# Antibody Fv substitutions against a DUF4240 protein

The target is a DUF4240 domain-containing protein from Cellulosimicrobium: MADRWRTEIDALLADDVSALERQVLADYEITDAELAEARDAYARCMSDRGLEADFGDGDGFSYGATQESQDAFRSASADPEAALDQIPTIADACADGTIWDIGLYYREMRSNPEGRSLLELWRECLESAGVDEIHDLTDQELQELVDDESYVPPPEVGTCVS

The starting Fv, numbered sequentially along its heavy (HC) and light (LC) chains: VH: QVQLQESGPGLVKPSETLSLTCTVSGGSLSGYEWSWVRQPPGKGLEWIGYIFSNGFSRYNPSLKSRLTISVDMSKSQFSLTLSSATAADTAVYYCARDLSPYVPSPLAYWGQGTLVTVSS VL: DIVMTQSPLSLPVTPGEPASISCRSSQSLLYRSRHNLLAWYLQKPGQSPQLLIYLASFQASGVPDRFSGSGSGTDFTLKISRVEAEDVGVYYCMQYLEYPLTFGQGTRLEIK

Computed backbone of the complex, before any changes:
Amino acid sequence: MADRWRTEIDALLADDVSALERQVLADYEITDAELAEARDAYARCMSDRGLEADFGDGDGFSYGATQESQDAFRSASADPEAALDQIPTIADACADGTIWDIGLYYREMRSNPEGRSLLELWRECLESAGVDEIHDLTDQELQELVDDESYVPPPEVGTCVS
Amino acid sequence: QVQLQESGPGLVKPSETLSLTCTVSGGSLSGYEWSWVRQPPGKGLEWIGYIFSNGFSRYNPSLKSRLTISVDMSKSQFSLTLSSATAADTAVYYCARDLSPYVPSPLAYWGQGTLVTVSS
Amino acid sequence: DIVMTQSPLSLPVTPGEPASISCRSSQSLLYRSRHNLLAWYLQKPGQSPQLLIYLASFQASGVPDRFSGSGSGTDFTLKISRVEAEDVGVYYCMQYLEYPLTFGQGTRLEIK
């Protein structure tokens, strides 16, 4: 599993994340059971706010508010015509700490397990060509190097990275 | 893979209603925001609005008073109507789906676009 | 509304040269101190827009690695490390932090 995903997950875990996110992301793998747990946490947050969330097969998903909850939002609002505009904002808030990052990386790592970035290929090709000094470069530093027009790698690197 | 295709009249008379339909295939309507975007000839892109499968929608405030977006789950279609058309509504109209469900995401899948000309 | 301002608006390049396009937003696009909700699109002549970059720096599926995005807050950059002839078209940034979704005015990349 590519250095890219490890680097990005390490950056997330350095910030303030939920207990669920820390537990699920700590081993750089997201199982189907862990995704289901994140979906359940999201649905509970939504239910506490008067919203219903329903996850279908695969990427299926819908949510709504009961008529009672819609009426409650309108009653509490200074602008009843716009009261329901807050519902997507609540849905977004419930996604934080539950499905937002867990769902993102579940999909990205399964659809792109190698990180599809050529950056990992550049590391391998440069190391195979004997350019060992790149071991200490961060991904950002390496990207800047390979994007630098004045940099001329060993000739075999061009074939290797292609 | 999801595919989107716009359909509707290419010519609309001033003051009449502009109507377009986007037909979706290769995927479910459920879970995603389905947008309309327009581009006047030679100009930039303007987001019109979206609809979600439960019927919830958001409209660009610049068009909100004339705009309706609707969804027909049984036909895998969503539609745009823009009343009181003027020459300023002449544009290529695109339908588009966002990248990811349940979180803010960019528009990732686009139809081919259809030109609508508003002219007498 | 969040205003997106691109520069340059016209960018003539020679094939094989790098290109850089700037996008500035009227307010920060940073969500929860983690993700910048900024996307880049290429619209090739006669085609619909194609998503290149999302979350300011994530490459969309099938997009060549010569396209990279960077930036945070209000200042964003799209880089093309070596321009190819098929890269011709108009590049747009778009914010998706809040509605309405808004695009930059576009940068026309042309082969000189």
């Amino acid at each position: 599993m590519a250095d890219r995903w490890r680097t990005e997950i390490d950056a997330l875990l350095a910030d303030d994340v939920s207990a669920l996110e820390r537990q699920v992301l700590a081993d750089y793998e997201i199982t189907d059971a862990e995704l289901a747990e994140a979906r359940d946490a999201y649905a509970r947050c939504m239910s506490d706010r008067g919203l219903e969330a329903d996850f279908g097969d695969g990427d299926g998903f819908s949510y709504g508010a009961t008529q009672e909850s819609q009426d409650a939002f309108r009653s509490a609002s200074a602008d009843p015509e716009a009261a329901l505009d807050q519902i997507p904002t609540i849905a977004d808030a419930c996604a934080d700490g539950t499905i937002w990052d867990i769902g993102l990386y579940y999909r990205e790592m399964r659809s792109n397990p190698e990180g599809r970035s050529l950056l990992e290929l550049w590391r391998e090709c440069l190391e195979s060509a004997g350019v060992d000094e790149i071991h200490d470069l961060t991904d950002q530093e390496l990207q800047e190097l390979v994007d630098d027009e004045s940099y001329v790698p060993p000739p075999e690197v061009g074939t290797c990275v292609s | 893979q999801v595919q989107l295709q716009e359909s509707g009249p290419g010519l609309v008379k001033p003051s009449e209603t502009l109507s377009l339909t986007c037909t979706v295939s290769g995927g479910s309507l459920s879970g995603y925001e389905w947008s309309w975007v327009r581009q006047p000839p030679g100009k930039g892109l303007e987001w019109i609005g979206y609809i979600f499968s439960n019927g919830f929608s958001r409209y660009n405030p610049s068009l909100k008073s004339r705009l309706t977006i609707s969804v027909d789950m049984s036909k895998s279609q969503f539609s745009l109507t823009l009343s009181s058309a003027t020459a300023a509504d002449t544009a290529v109209y695109y339908c588009a789906r966002d990248l990811s469900p349940y979180v803010p995401s960019p528009l990732a899948y686009w139809g081919q676009g259809t030109l609508v000309t508003v002219s007498s | 509304d969040i205003v997106m301002t691109q520069s340059p608006l016209s960018l003539p390049v020679t094939p094989g040269e790098p290109a850089s396009i700037s996008c500035r937003s009227s307010q920060s696009l940073l969500y929860r101190s983690r993700h910048n909700l900024l996307a880049w699109y290429l619209q090739k002549p006669g085609q619909s827009p194609q998503l290149l970059i999302y979350l300011a720096s994530f490459q969309a599926s099938g997009v060549p690695d010569r396209f990279s995005g960077s930036g945070s807050g209000t200042d964003f950059t799209l880089k093309i490390s070596r321009v190819e002839a098929e890269d011709v078209g108009v590049y747009y940034c778009m914010q998706y932090l809040e509605y309405p979704l808004t695009f930059g005015q576009g940068t026309r990349l042309e082969i000189k």

All structures and binding outcomes here come from computation, not experiment.

## HC Y32K and LC Y31P/R34E

Predicted affinity falls sharply with HC Y32K and LC Y31P/R34E. Originally, HC Tyr32 hydrogen-bonds to target Asp59, LC Tyr31 rests on target Trp100, and LC Arg34 forms salt bridges with target Glu21 and Asp101. The variant cannot be placed reliably, so its contacts are unknown, though glutamate would plausibly repel Arg34's acidic partners. The starting Fv remains the template, the design that further substitutions build on.

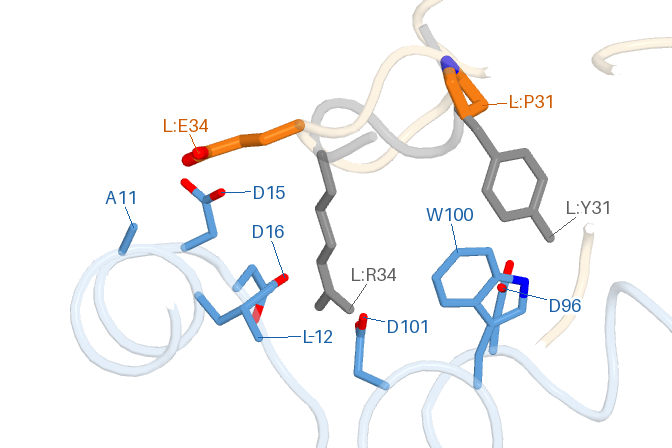
LC Y31P/R34E overlaid on the earlier pose near target Asp96, Trp100 and Asp101, with old side chains gray, new ones orange and target residues blue. The close-ups each come from a single predicted structure, whose polar contacts are dashed; the description keeps to bonds found in a majority of the models.

## HC S28L/P104F and LC Y31R

HC S28L/P104F with LC Y31R gives stronger predicted binding and becomes the template. In CDR-H3, Pro104 touched target Asp92 and Trp100, whereas the larger phenylalanine covers Trp100, Gly103 and Leu104. LC Arg31 still lies against target Trp100 and adds a salt bridge to Asp96. Either change could explain the gain, while HC Leu28 makes no lasting contact.

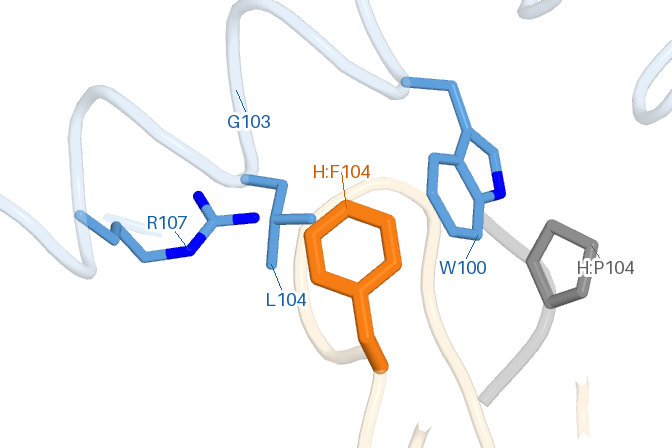
HC P104F beside target Trp100, Gly103 and Leu104, with the old binder overlaid on the new pose.

## HC S57T/Y102T and LC R31Y

With HC S57T/Y102T and LC R31Y, predicted binding is weaker and the template stays. HC Tyr102 lay against target Phe55 and made a backbone hydrogen bond to Arg107, but the small threonine only grazes the target. LC Tyr31 keeps target Trp100 without the Asp96 salt bridge. Both losses probably matter more than HC position 57, which stays unengaged.

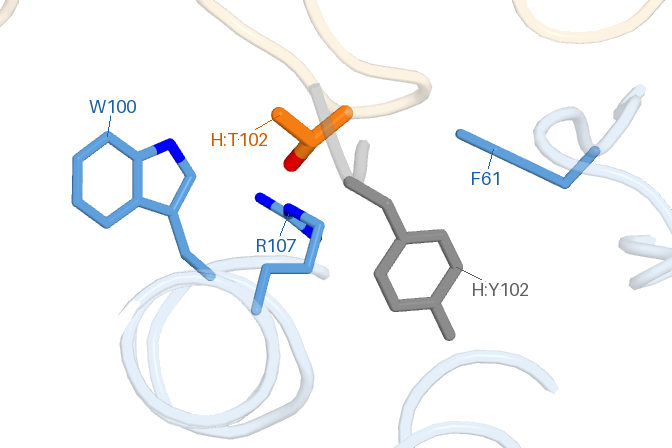
HC Y102T near target Phe61, Trp100 and Arg107.

## HC G31R/Y102R

Two arginines, HC G31R/Y102R, lower predicted affinity greatly and are discarded. HC Gly31 shared a backbone hydrogen bond with target Phe61. Arginine instead leans on target Gly56, Gly60 and Phe61, and the Fv shifts. HC Arg102 brings its positive charge close to target Arg107, suggesting that even this acidic target has places where a cation is unwelcome.

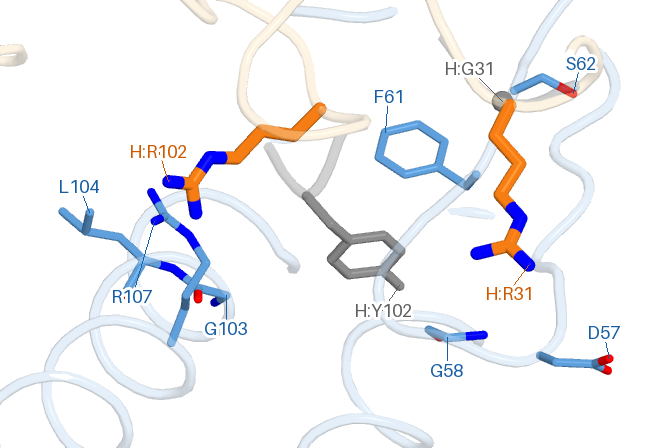
HC G31R/Y102R near target Phe61, Leu104 and Arg107.

## HC G31M and LC R32E/F58K

Combining HC G31M with LC R32E/F58K weakens predicted binding, so the template holds. LC Arg32 had salt bridges to target Glu21 and Asp101, while glutamate faces the like-charged Asp96. In CDR-L2, Lys58 trades phenylalanine's contact with target Glu108 for a place near the positive Arg4. HC Met31 touches target Gly60 but lacks the Phe61 backbone bond. The pose moves, and charge repulsion likely contributes to the loss.

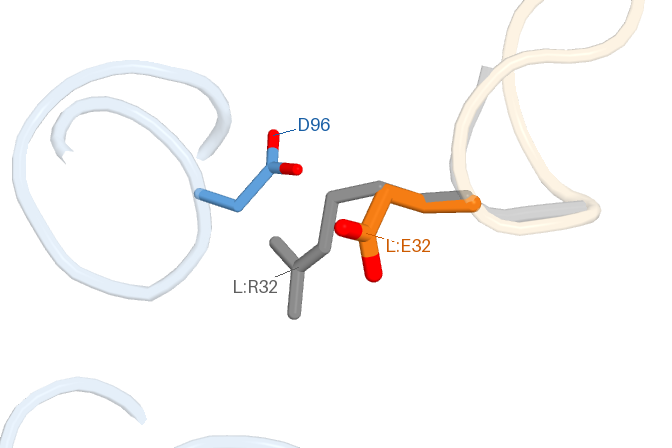
LC R32E next to target Asp96.

## HC P101Y/Y102L and LC L37I

Predicted affinity is essentially unchanged by HC P101Y/Y102L and LC L37I, and they are not kept. HC Pro101 touched only target Phe61. Tyrosine also reaches Ala91, Ala95, Ile99 and Trp100 and hydrogen-bonds to Asp92. HC Leu102 preserves the contacts with target Phe55 and Arg107, but LC Ile37 loses leucine's hold on target Trp100. The gains and losses may cancel.

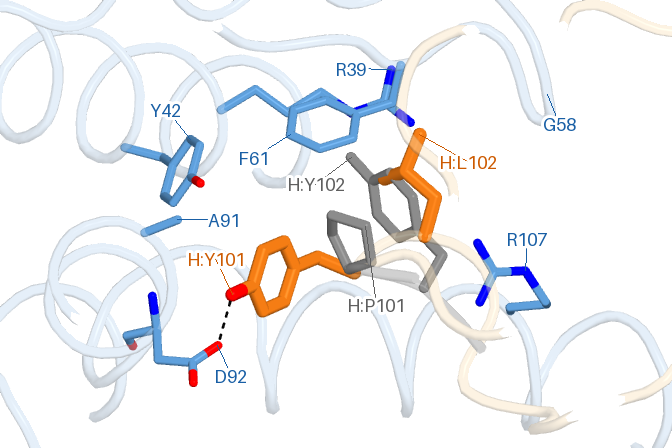
HC P101Y/Y102L among target Phe61, Ala91, Asp92 and Arg107.

## LC H35Y/F58R

The LC H35Y/F58R variant is predicted to bind more weakly and is dropped. LC Tyr35 retains histidine's contacts with target Trp100 and Asp101 and adds Leu104. LC Arg58 turns a packing contact with target Glu108 into a salt bridge, but sits near target Arg4. That repulsion, or a pose shift that separates HC Phe56 from target Tyr63, may outweigh the additions.

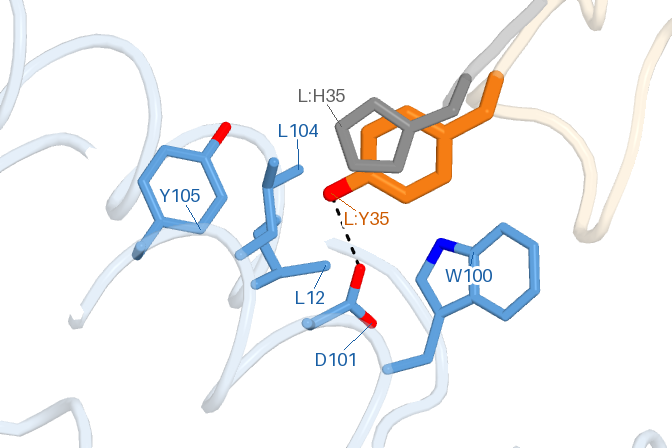
LC H35Y with target Trp100, Asp101 and Leu104.

## HC F56L/S57F and LC R31Y

HC F56L/S57F plus LC R31Y makes predicted binding much weaker, leaving the template as it is. In CDR-H2, Phe56 spanned target Tyr63, Leu84, Ile87 and Pro88, a hydrophobic patch where leucine reaches only Ile87. HC Phe57 merely brushes target Asp85, and LC Tyr31 again forfeits the salt bridge to target Asp96. Losing contacts on both chains may explain the size of the drop.

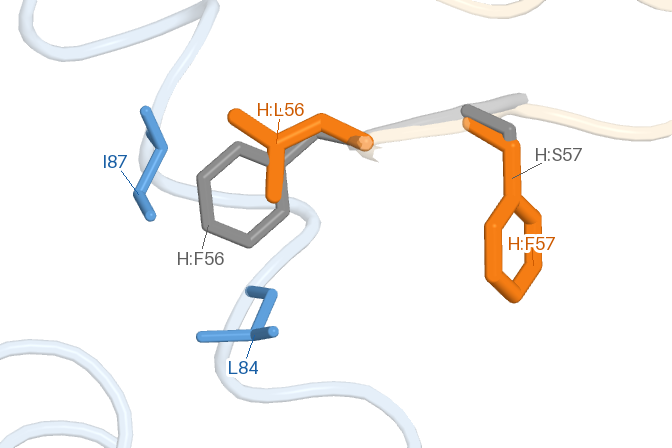
HC F56L/S57F near target Leu84 and Ile87.

## HC Y32P and LC R31F/R34Q

Under HC Y32P and LC R31F/R34Q, predicted affinity falls, and none is carried forward. LC Phe31 meets target Trp100 but cannot pair with Asp96. LC Gln34 keeps target Leu12 while losing arginine's contact with Ala11 and its bond to the Glu8 backbone. HC position 32 is marginal before and after. The Fv shifts, and removing two positive charges from CDR-L1 is a likely cost.

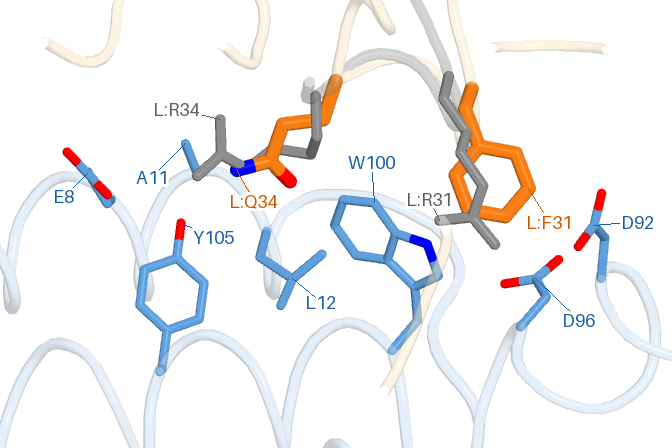
LC R31F/R34Q with target Glu8, Leu12, Asp96 and Trp100.

## LC R32K/F58L

LC R32K/F58L yields weaker predicted binding and is set aside. In a shifted pose, LC Lys32 pairs with target Asp96 instead of arginine's Glu21 and Asp101. LC Leu58 leaves target Glu108 and hardly reaches Arg4. Lysine may be a poor stand-in for arginine's broad guanidinium group, but the lost aromatic ring could equally be responsible.

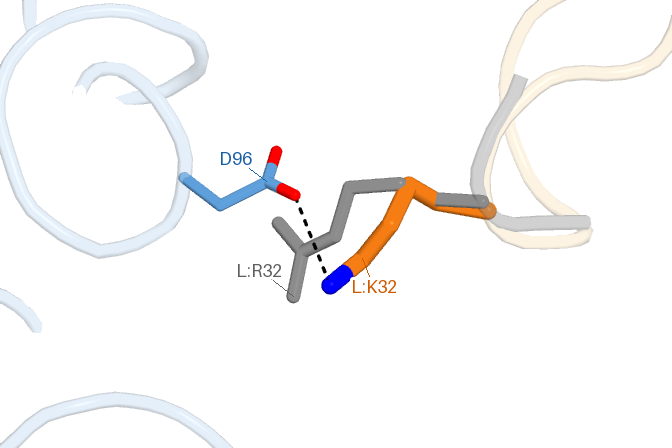
LC R32K beside target Asp96.

## HC Y50F/F56M

Predicted affinity declines with HC Y50F/F56M, and the template is retained. HC Phe50 settles against target Pro88, which tyrosine only skimmed. HC Met56, like leucine earlier, holds only target Ile87 from the patch that phenylalanine covered. Together, these variants suggest that the patch prefers a broad ring to an aliphatic chain, although neither changes position 56 alone.

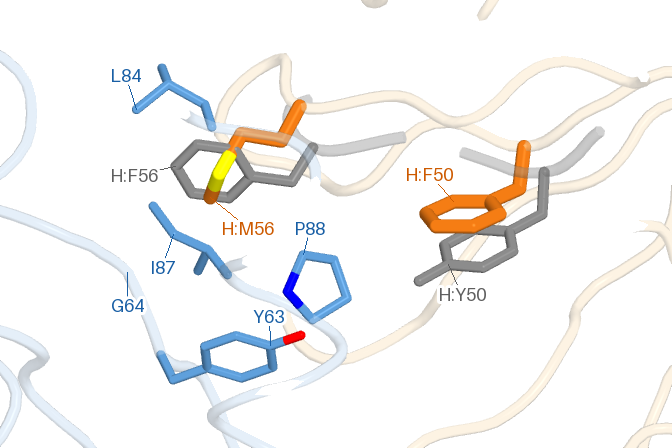
HC Y50F/F56M near target Tyr63, Leu84, Ile87 and Pro88.

## HC S53D/P101F/P106L

With HC S53D/P101F/P106L, predicted affinity rises sharply, making this the new template. The pose changes, and HC Phe101 exchanges proline's contact with target Phe61 for Leu35, Asp59, Tyr106 and Arg107, plus a backbone hydrogen bond to Asp59. Unlike proline, phenylalanine offers both an aromatic face and a backbone NH. HC Val103 now reaches target Phe61.

HC Leu106 has no stable contact, and HC Asp53 approaches the like-charged target Asp54, where serine was unengaged. P101F is thus a plausible contributor, but its share cannot be separated from the others.

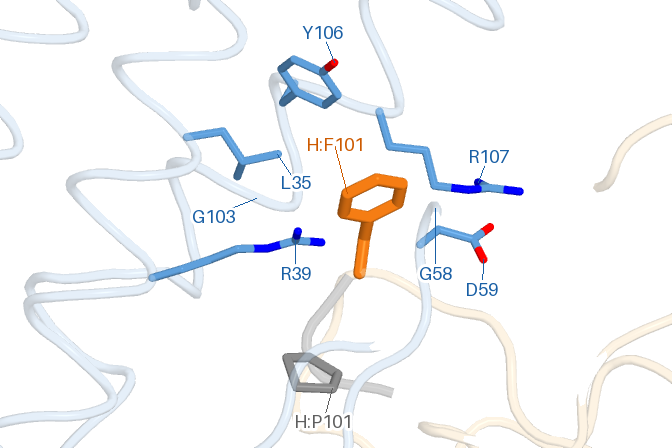
HC P101F among target Leu35, Asp59, Tyr106 and Arg107.

## HC V103L and LC R31Q/R32E

Introducing HC V103L and LC R31Q/R32E leaves predicted binding far weaker, so they are rejected. HC Val103 nestled among target Phe61, Ala95, Ile99 and Trp100, of which leucine keeps only Trp100. On the light chain, Arg31's salt bridges to target Asp92 and Asp96 disappear, as does Arg32's to Asp96. Poorer fit and lost charge pairing could both contribute.

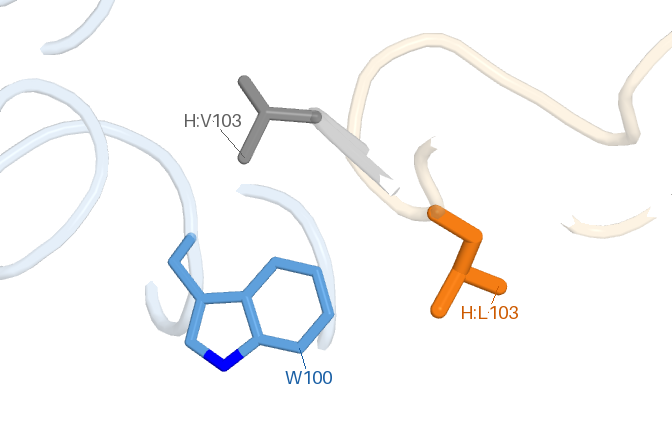
HC V103L next to target Trp100.

## HC D53S/V103P and LC R31Y

A large fall in predicted affinity follows HC D53S/V103P and LC R31Y, and the template stands. HC Ser53 removes the negative charge near target Asp54, but HC Pro103 loses target Ala95 and Ile99. LC Tyr31 keeps target Trp100 while giving up the bonds to Asp92 and Asp96. Any relief from repulsion appears too small to compensate.

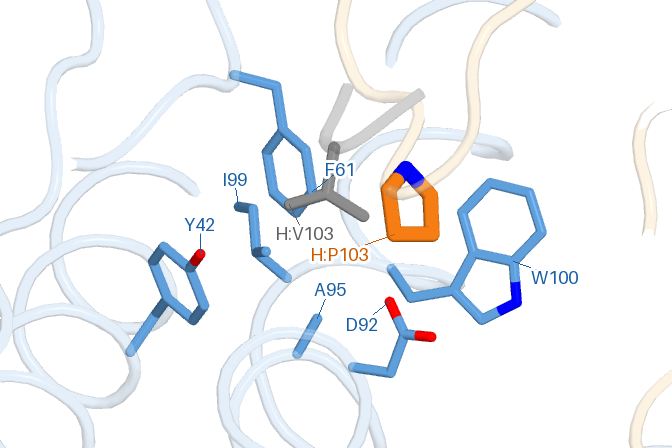
HC V103P with target Phe61, Ala95, Ile99 and Trp100.

## HC F52L/N54S

HC F52L/N54S strengthens predicted binding, and both substitutions enter the template. HC Leu52 keeps target Tyr63 and releases Ser62. HC Ser54 hydrogen-bonds to the backbone of target Ala65, where asparagine used that of Tyr63. Nearby, HC Tyr50 gains packing against target Tyr63, HC Phe56 reaches target Ala65, and the HC Gly31 backbone bonds to target Asp54. The smaller side chains may let their neighbors seat more closely.

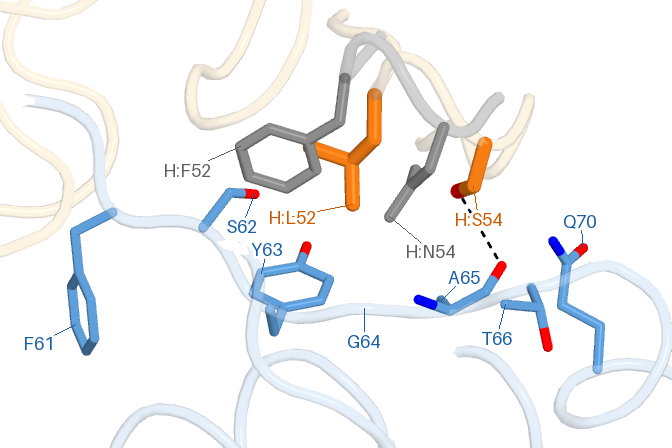
HC F52L/N54S along target Ser62, Tyr63 and Ala65.

## HC S54A and LC R32Q/S33N

For HC S54A with LC R32Q/S33N, predicted affinity drops steeply, and the variant is not kept. HC Ala54 lacks the hydroxyl for the bond to target Ala65. LC Gln32 reduces the salt bridge with target Asp96 to a hydrogen bond, while LC Asn33 gains only a glancing contact with target Asp15. The Fv moves and HC Tyr50 loses target Tyr63, suggesting that the original polar contacts help hold the pose.

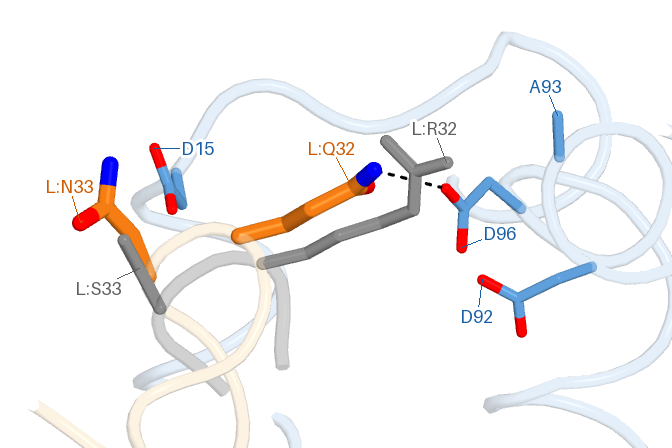
LC R32Q/S33N near target Asp15 and Asp96.

## The resulting design and what the target favors

The best design carries HC S28L/F52L/S53D/N54S/P101F/P104F/P106L and LC Y31R. Its predicted binding is far stronger than that of the starting Fv, and its interface is modelled with confidence.

Its sequence is: VH: QVQLQESGPGLVKPSETLSLTCTVSGGLLSGYEWSWVRQPPGKGLEWIGYILDSGFSRYNPSLKSRLTISVDMSKSQFSLTLSSATAADTAVYYCARDLSFYVFSLLAYWGQGTLVTVSS VL: DIVMTQSPLSLPVTPGEPASISCRSSQSLLRRSRHNLLAWYLQKPGQSPQLLIYLASFQASGVPDRFSGSGSGTDFTLKISRVEAEDVGVYYCMQYLEYPLTFGQGTRLEIK

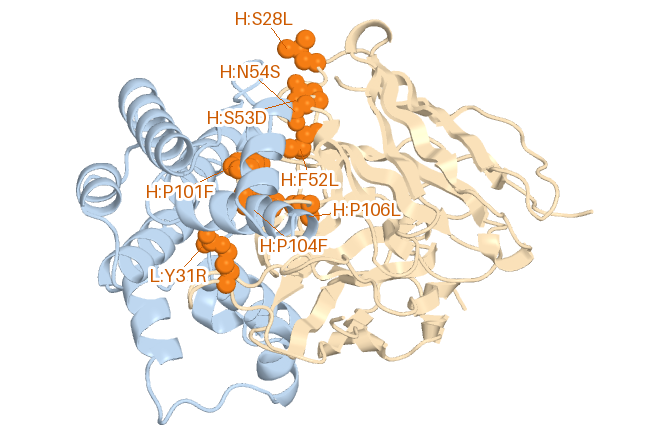
The final complex, with the target pale blue, the binder pale orange and side chains that differ from the start as orange spheres.

Since every variant combines substitutions, single-position preferences are inferences. The predictions most consistently favor arginines at LC 31, 32 and 34, facing target Asp92, Asp96 and Asp101. Alongside them, LC His35, Leu37, Leu55 and Phe58 supply rings and nonpolar surface around target Trp100 and Leu104.

On the heavy chain, they favor Gly31 for backbone pairing with target Phe61, a compact Leu52 and hydrogen-bonding Ser54 beside target Tyr63 and Ala65, and an aromatic Phe56 across target Tyr63, Leu84, Ile87 and Pro88. CDR-H3 does best with phenylalanines at 101 and 104, a sizeable uncharged residue at 102 and valine at 103. Its partners vary between models: in the final one, HC Phe101 meets target Phe61, HC Phe104 meets target Asp92, and HC Val103 has no steady contact.

The predictions argue against neutralizing or reversing the CDR-L1 charges, placing cations near target Arg4 or Arg107, and replacing the rings at HC 56 or LC 58.